# An antibody Fv against the endoribonuclease YbeY

A loop tyrosine stands out on this face of the bacterial endoribonuclease YbeY: the starting antibody both leans on it and hydrogen-bonds to it. The rest of the site spans a helix, several strands and their neighboring loops.

Target sequence: MITINVEQSVLKDEQKLPKDLIMHVQEAVNGTVPMKKDGVIEVAFVSEAHIQRLNRTHRGKDTITDVLSFEYPDQKDIIGDVAICYNQAKRQAQEGILKEVVDLLVHGILHVLGYDHEKSGQDKLMFSLQDKIVDLLL

Starting Fv: VH: EVQLQQSGAELVKPGASVKLSCTASGFSISDFVLHWVKQRPEQGLEWIGRIVVDRGDTKYDPKFQGKATITADTSSNSAYLQLSSLTSEDTAVYYCSRQSLLSGLDYWGQGTLVTVSA VL: DIQMTQSPSSLSASLGGKVTITCKASQDIEYVVAWYQHKPGKGPRLLIHYANVLHPGIPSRFSGSGSGRDYSFSISNLEPEDIATYYCLQSGDPFTFGGGTKLEIK

Predicted complex (target, then binder):
């Protein structure tokens, strides 16, 4: 069973995810993902400059990106981190900003849970789980 | 629990080199960025540099370029700071710390005192 | 290179009082500021990150604020264990510490 903590103080009030939506995301992930870990996933919304620095430091890419996620498989309490750039999500959104942010949030959570769309055979599973979870929320 | 355990105090002569160690428990260093920080007596904290452990990528403050070398060994879950051509200006406490994706330097070692004395 | 100008360099205050420490960055750092407490013989302790987010386990009498280039850190209801040196840090690449503020309690 996982708990999802979302830090969004850098967002304007109208941009923030409602607390009940965050709880629904947590419930949908716990109900849908077959291989579960116990622990906390820390999620933060970050500025464009901040995610670019994180991307440069952690991935060697000096570009703005929409989401970064890290799995910590050897930790018991906090098992991963997810950083989301709201402004990048807004630029790339095709079906509204809320759907895009929820897609990125679920995508980052699945990466923390060990799903990787860049590994052979896992891309279809990850996107299928992502779609199922997002469909439960929207 | 997350811990960073540093090697013991060093007394060294000018011109020599020293290699300090920082061993992690409760996490794998390959998932993190490890940093080294210097504090001279009665002075503030100075950032030395960092290593992105899984890529072996290092970056240093310009003041420490050529002075400091940061390495890591995932098999021993340890990072190292080598200081070369020691002078009295290198007498300091040296800290290791880790950086997660979202936090700054969230866990720190206890510090290692290096004394450079003729 | 981003410079952090921390002030004051030292403070003296009474128990139960409030102090405020400031850091000014040489350019906009968009909340990427952390605040640390440092006592002799120990490693620094993270108090606040993202300018205003309290690290888990840190008492709520510690607080941070600011934006752009100007950031502040406050301790209310001062206690004897608050005697320490405090540092701001901008956590870009490279990292830069402020000069530190020694807090004494009268």
């Amino acid at each position: 069973m996982i708990t999802i903590n979302v830090e969004q103080s850098v967002l304007k009030d109208e941009q923030k995810l409602p607390k009940d939506l965050i709880m629904h995301v947590q419930e949908a992930v716990n109900g849908t993902v077959p291989m579960k870990k116990d622990g906390v996933i820390e999620v933060a919304f970050v500025s464009e400059a901040h995610i670019q620095r994180l991307n440069r430091t952690h991935r060697g890419k000096d570009t703005i990106t929409d989401v970064l996620s890290f799995e910590y498989p050897d930790q018991k309490d906090i098992i991963g981190d997810v950083a989301i750039c709201y402004n990048q999500a807004k630029r790339q959104a095709q079906e509204g900003i809320l759907k895009e942010v929820v897609d990125l949030l679920v995508h980052g959570i699945l990466h923390v849970l060990g799903y990787d769309h860049e590994k052979s055979g896992q891309d279809k599973l990850m996107f299928s789980l992502q779609d199922k979870i997002v469909d439960l929320l929207l | 629990e997350v811990q960073l355990q540093q090697s013991g105090a060093e007394l060294v002569k000018p011109g020599a080199s020293v290699k300090l160690s920082c061993t992690a428990s409760g996490f794998s260093i390959s998932d993190f960025v490890l940093h080294w920080v210097k504090q001279r007596p009665e002075q503030g904290l100075e950032w030395i540099g960092r290593i992105v452990v899984d890529r072996g990528d290092t970056k240093y403050d310009p003041k420490f370029q050529g002075k400091a070398t940061i390495t890591a060994d995932t098999s021993s879950n340890s990072a190292y700071l080598q200081l070369s051509s020691l002078t009295s200006e290198d007498t300091a406490v040296y800290y290791c710390s880790r950086q997660s994706l979202l936090s700054g330097l969230d866990y720190w070692g206890q510090g290692t005192l290096v004394t450079v004395s003729a | 290179d981003i410079q952090m100008t921390q002030s004051p360099s030292s403070l003296s205050a009474s128990l139960g009082g409030k102090v405020t420490i400031t850091c000014k960055a040489s350019q906009d750092i968009e909340y990427v500021v952390a605040w640390y407490q440092h006592k002799p013989g120990k490693g620094p302790r993270l108090l606040i990150h993202y300018a205003n987010v309290l690290h888990p386990g840190i008492p709520s009498r510690f607080s941070g604020s600011g934006s752009g280039r100007d950031y502040s850190f406050s301790i209310s209801n001062l206690e004897p264990e608050d005697i320490a040196t405090y540092y701001c840090l901008q956590s870009g690449d490279p990292f830069t510490f402020g000069g530190g503020t020694k807090l004494e309690i009268k």

All structures here, and all judgments of whether binding rises, falls or holds, are computed rather than measured. Numbering runs sequentially along each chain. Antibody residues are marked VH or VL, and unmarked residues are the target's. Each variant is built on and compared with the baseline, the best design so far.

## The helix and its flanking loops

The first variant makes VH V to Y at position 52, VH R to Y at position 55 and VL Y to V at position 31. VH V52 rests on T57, VH R55 hydrogen-bonds to the T57 backbone, and VL Y31 grazes V10. Against YbeY, it is predicted to perform better, and it becomes the baseline. VH Y52 and VH Y55 bond to the backbones of H58 and R59, respectively, and together cover H58 through G60. Their broad rings may suit this end of the helix, though no substitution is tested alone.

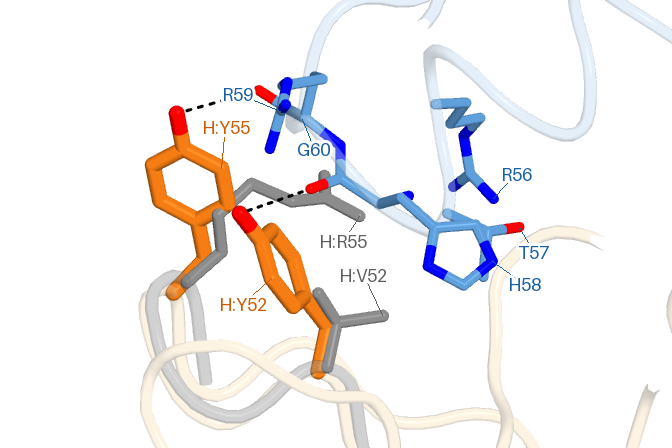
VH R to Y at position 55 and V to Y at position 52 are overlaid near R56 through G60, with old side chains gray, new ones orange and target residues blue. The close-ups each come from a single predicted structure, whose polar contacts are dashed; a bond that most other predictions lack is treated as absent in the text.

Next come VH F to R at position 27, VL E to F at position 30 and VL D to W at position 93. VH F27 has no stable contact, VL E30 hydrogen-bonds to S47, and VL D93 lies against R53 and forms a salt bridge with R56. The computed call: binding is sharply down. No reliable pose emerges, but trading acids for bulky rings beside a basic helix is a plausible cause.

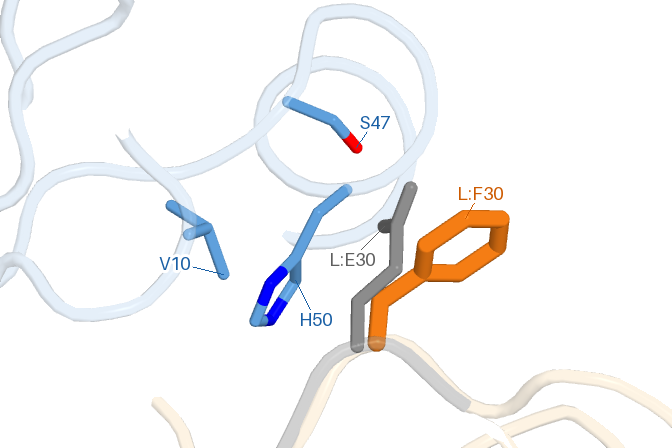
VL E to F at position 30 is overlaid on the earlier pose beside V10, S47 and H50.

## The central pocket and its rim

This variant combines VH Y to E at position 55, VH L to Y at position 101 and VL N to K at position 52. VH Y55 holds R59 and G60, VH L101 fills a pocket of L54, H58, L68, F70 and D81, and VL N52 brushes E7. The combination is modelled as unfavorable. VH E55 disengages, VH Y101 gains packing with Y72 but loses L54 and L68, and VL K52 skims E7 and S9. A hydroxyl may fit poorly among the pocket's leucines.

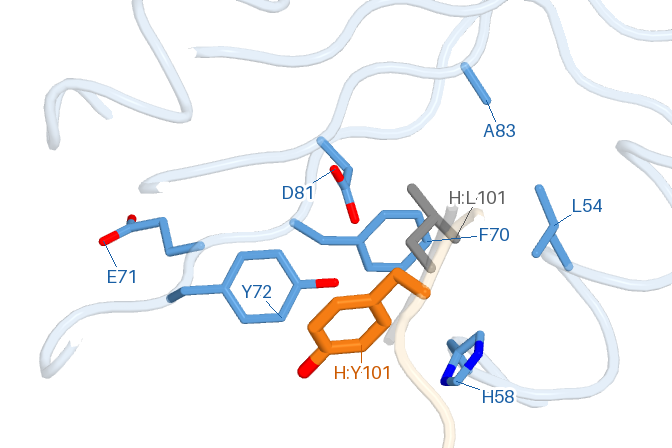
VH L to Y at position 101 is shown among L54, H58, F70, Y72 and D81.

Now take VH Y to R at position 55, VL N to M at position 52 and VL P to A at position 56. The old residues touch, in turn, R59 and G60, the edge of E7, and D77 and I78. This variant is predicted to perform far worse than the baseline. VH R55 only grazes its neighbors, VL M52 has no lasting partner, and VL A56 keeps I78 but loses D77. The bond from VL H49 to E42 also goes. Removing proline may loosen CDR-L2, although the causes cannot be separated.

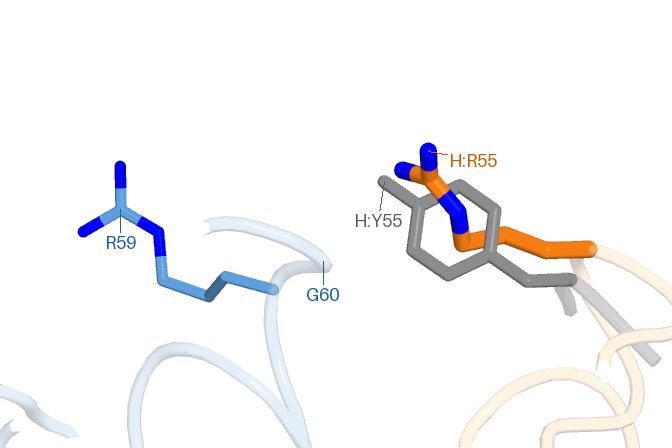
VH Y to R at position 55 is shown beside R59 and G60.

Another variant makes VH Y to F at position 55, VH L to I at position 101 and VL E to Y at position 30. These residues supply the bond to R59, the pocket packing and the bond to S47. The prediction: binding is far down. The pose is too uncertain to read, but isoleucine's branching near the backbone, the lost acid or the lost hydroxyl could each contribute.

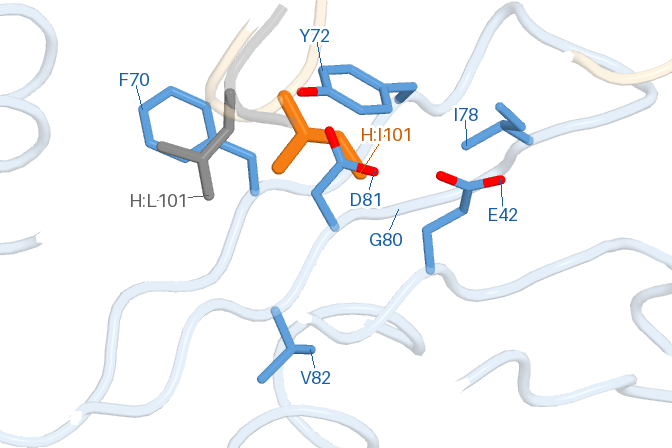
VH L to I at position 101 is overlaid on the earlier pose near F70, Y72 and D81.

A single substitution, VL V to Y at position 31, replaces a valine that just reaches S9 and V10. It has essentially no predicted effect, so valine stays. The tyrosine lies against both residues and bonds to the S9 backbone, a reminder that added contacts need not improve a design.

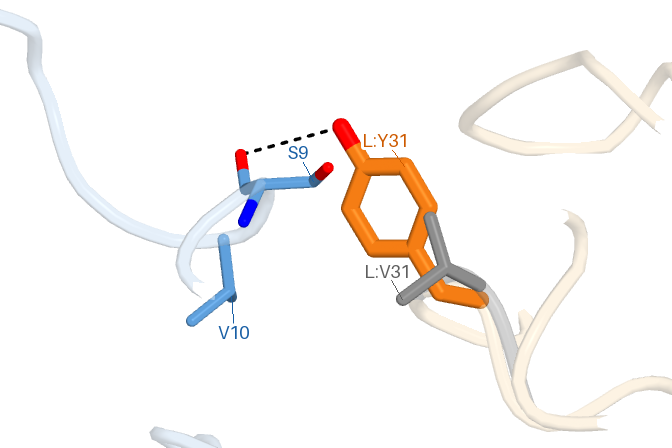
VL V to Y at position 31 is shown with S9 and V10.

Consider VH L to F at position 101, VH S to T at position 103 and VL V to G at position 53. VH L101 occupies the pocket, VH S103 skims E42, I78 and D81, and VL V53 rests on E7. The variant is expected to perform on par with the baseline and is not kept. VH F101 preserves the pocket contacts, while VH T103 disengages and VL G53 hardly reaches E7. The pocket appears to accept a nonpolar ring.

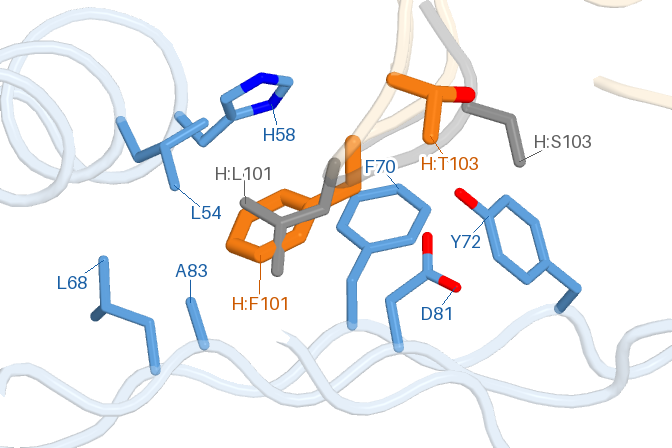
VH L to F at position 101 and S to T at position 103 are shown with L54, H58, L68, F70 and D81.

In VH alone come Y to M at position 52, L to R at position 101 and L to A at position 102. VH Y52 covers H58 and R59, VH L101 fills the pocket, and VH L102 lies across E42, V43, A44 and D81. The computed call: binding is steeply down. There is no dependable pose. Putting a charge in a largely hydrophobic pocket while shrinking its neighbor probably undermines the core.

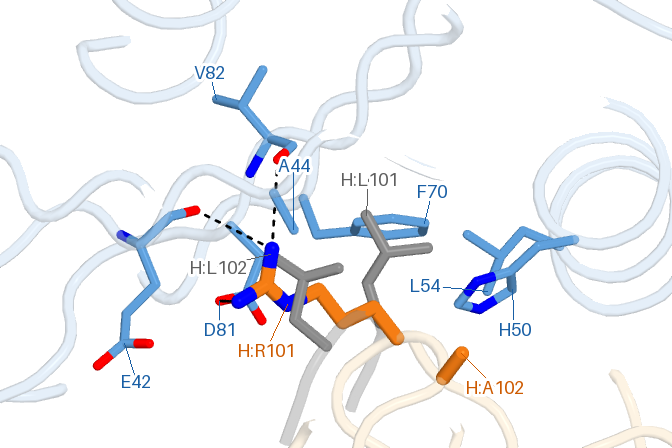
VH L to R at position 101 and L to A at position 102 are shown with E42, A44, L54, F70 and D81.

VL N to K at position 52 now appears alone, replacing an asparagine that brushes E7. The substitution is modelled as favorable and is carried forward. Lysine only skims E7 and S9, and VL D93 gains contact with T57. Packing explains little here, but attraction to the acidic E7 could act without close contact. The substitutions that accompanied this lysine earlier probably masked its benefit.

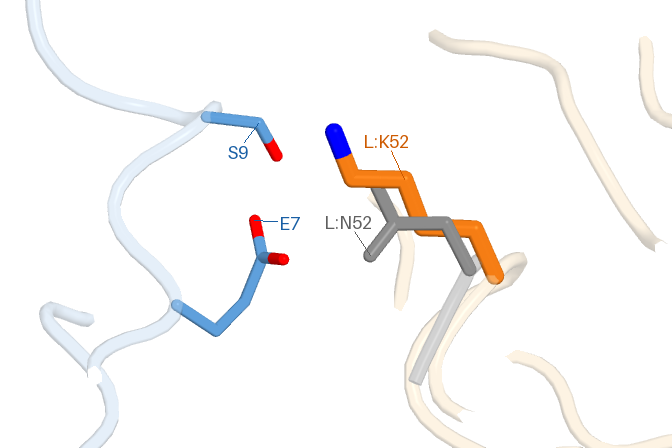
VL N to K at position 52 is shown near E7 and S9.

The next variant joins VH Y to R at position 55, VH L to F at position 101 and VL V to Y at position 31. In this baseline, VH Y55 rests on G60, VH L101 sits in the pocket, and VL V31 grazes S9 and V10. It is predicted to perform better and becomes the baseline. VH R55 bonds to the R56 and T57 backbones, VH F101 keeps the pocket, VL Y31 bonds to the S9 backbone, and VH F32 gains F70. Small gains may add up, but none can claim the credit.

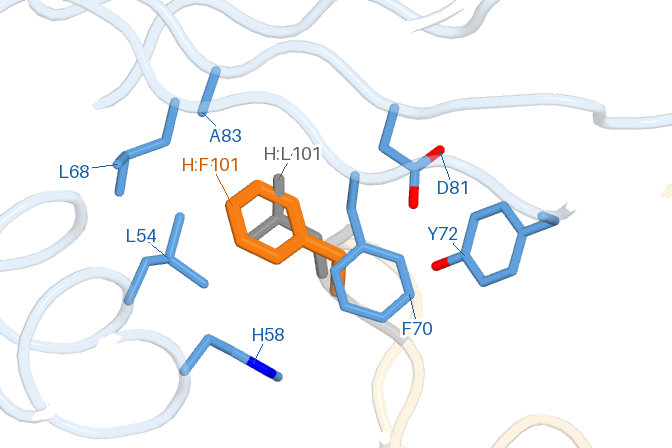
VH L to F at position 101 is shown among L54, H58, L68, F70, Y72 and D81.

## The loop from Y72 to I78

Here the substitutions are VH G to T at position 26, VH R to F at position 98 and VL P to L at position 56. VH G26 brushes D74, VH R98 hydrogen-bonds to Q75, and VL P56 lies against D77 and I78. The prediction: binding is far down. No trustworthy pose results. This acidic loop may prefer arginine's charge and proline's compact shape to larger greasy groups.

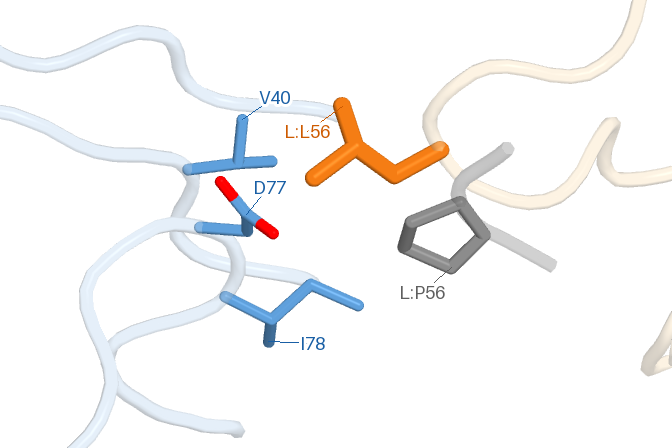
VL P to L at position 56 is shown with V40, D77 and I78.

A related variant makes VH F to E at position 27, VH R to N at position 98 and VL P to L at position 56. VH F27 has no steady partner, while the others hold Q75, D77 and I78. The set is modelled as strongly unfavorable. The pose is again unresolved. Suspicion falls on the repeated loss of VH R98 and VL P56, without distinguishing them.

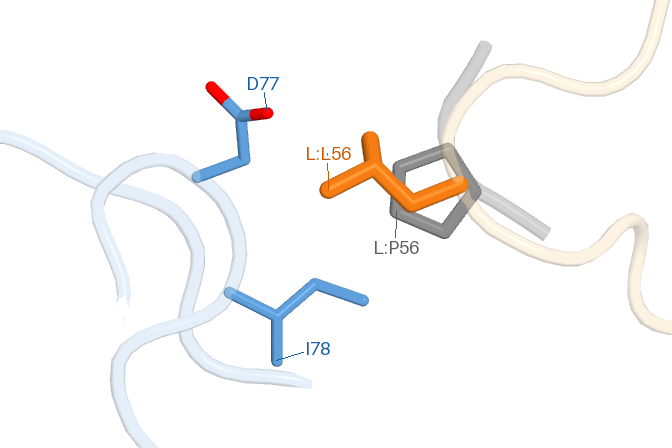
VL P to L at position 56 is shown beside D77 and I78.

VH Y to Q at position 107 changes a residue that only grazes Q75. This variant is predicted to perform far worse than the baseline. Glutamine makes no stable contact, VH F32 loses F70, and VL Y31 loses S9. The small direct contact cannot explain so large a drop, so the tyrosine may instead support CDR-H3 or the pairing of VH with VL.

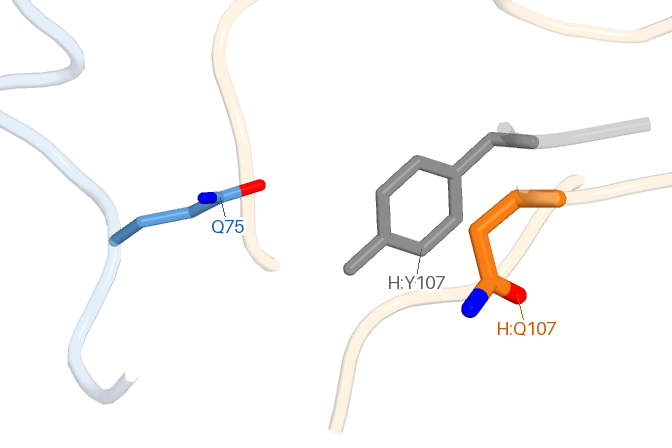
VH Y to Q at position 107 is shown near Q75.

Then come VH S to G at position 100, VL H to R at position 55 and VL S to Y at position 91. VH S100 skims H58 and Y72, and neither VL residue steadily touches the target. The computed call: binding is up, and all three are kept. VH G100 grazes Y72, VL R55 grazes I78, and VL Y91 has no lasting contact. These contacts do not explain the gain. Loop shape or positive charge near D77 might.

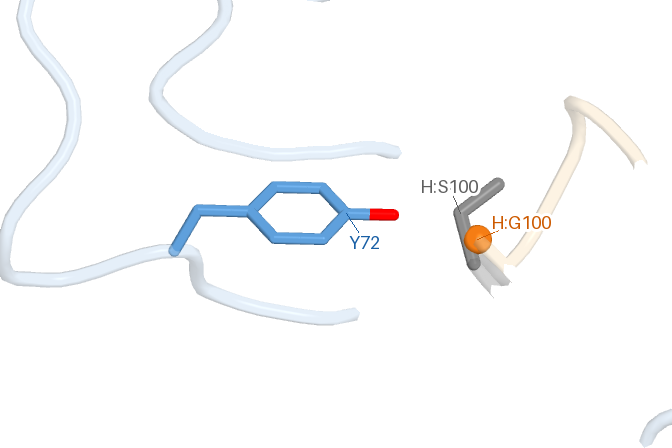
VH S to G at position 100 is shown beside Y72.

## The two ends of the helix

VL E to R at position 30 reverses the charge of the residue bonded to S47. The substitution is modelled as strongly unfavorable. Arginine scarcely reaches S47 and the pose shifts, parting VH R55 from R56 and VH L102 from A44. This spot probably prefers an acidic hydrogen-bond acceptor, given that the adjoining helix carries R53 and R56.

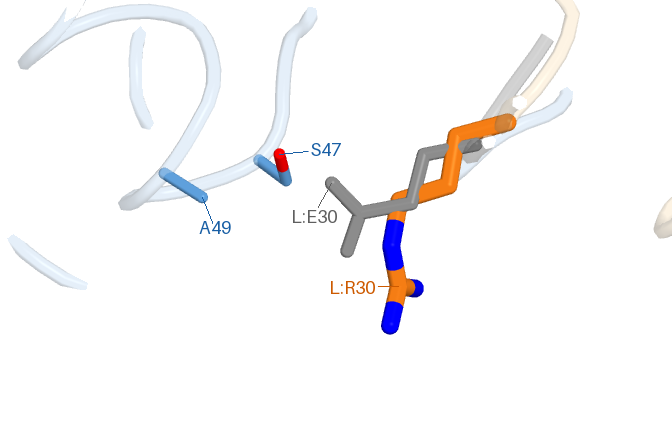
VL E to R at position 30 is shown with S47 and A49.

VH R to S at position 55 shortens the side chain bonded to the R56 and T57 backbones. The variant is expected to perform on par with the baseline, which stays. Serine makes no steady contact, suggesting that arginine's bonds are worth little more than the bonds to water they replace.

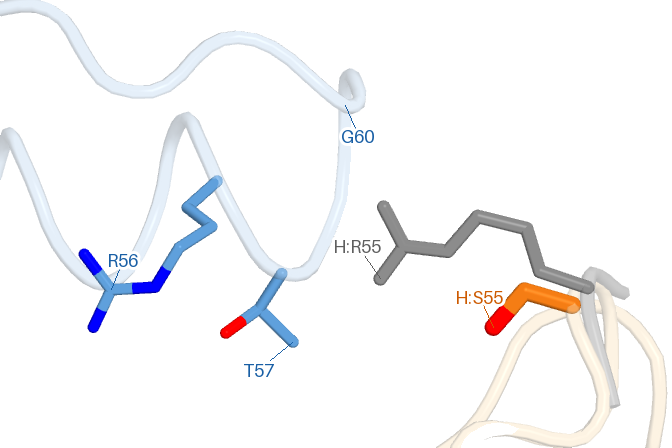
VH R to S at position 55 is shown near R56, T57 and G60.

Another variant makes VH R to A at position 55, VL Y to L at position 31 and VL G to L at position 92. VH R55 bonds to R56 and T57, VL Y31 to S9, and the VL G92 backbone to R53. The prediction: binding is down. All those bonds disappear, although VL L31 still covers S9 and V10 and VL L92 leans on R53. VL K52 also loses its packing against E7. Since VH R55 appears dispensable, the VL substitutions are the likelier cause.

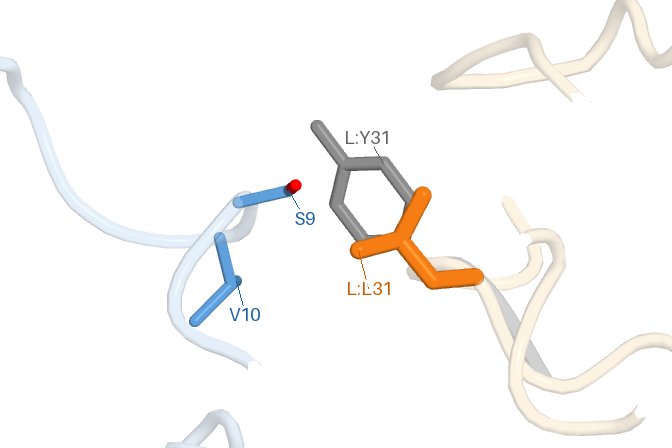
VL Y to L at position 31 is shown with S9 and V10.

## The whole interface

The best design overall: VH: EVQLQQSGAELVKPGASVKLSCTASGFSISDFVLHWVKQRPEQGLEWIGRIYVDRGDTKYDPKFQGKATITADTSSNSAYLQLSSLTSEDTAVYYCSRQGFLSGLDYWGQGTLVTVSA VL: DIQMTQSPSSLSASLGGKVTITCKASQDIEYVVAWYQHKPGKGPRLLIHYAKVLRPGIPSRFSGSGSGRDYSFSISNLEPEDIATYYCLQYGDPFTFGGGTKLEIK

It is predicted to bind far better than the start, with a confidently modelled interface. Its new residues are VH Y52, VH G100, VH F101, VL K52, VL R55 and VL Y91.

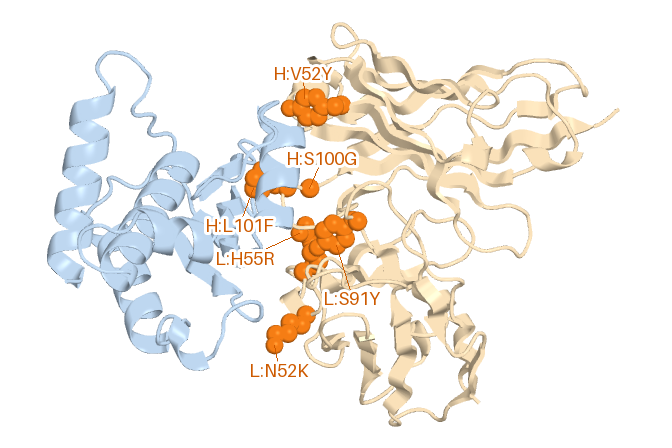
The final complex shows the target in pale blue, the binder in pale orange and side chains that differ from the start as orange spheres.

The predictions favor a nonpolar center, with phenylalanine or leucine at VH 101 in the pocket around L54, L68 and F70, and leucine at VH 102 over A44. Around it, they favor charges that complement the target: glutamate at VL 30 by S47 and the basic helix, and lysine at VL 52 near E7. They also favor keeping VH Y107 despite its slight contact.

Support for VH Y52 on the helix, and for VH R98 and VL P56 on the acidic loop, comes only from combined substitutions. VH 55 and VL 31 tolerate some variety. The predictions argue against a positive charge at VL 30 and, less directly, against polar or charged groups in the pocket and bulky replacements for the VL acids.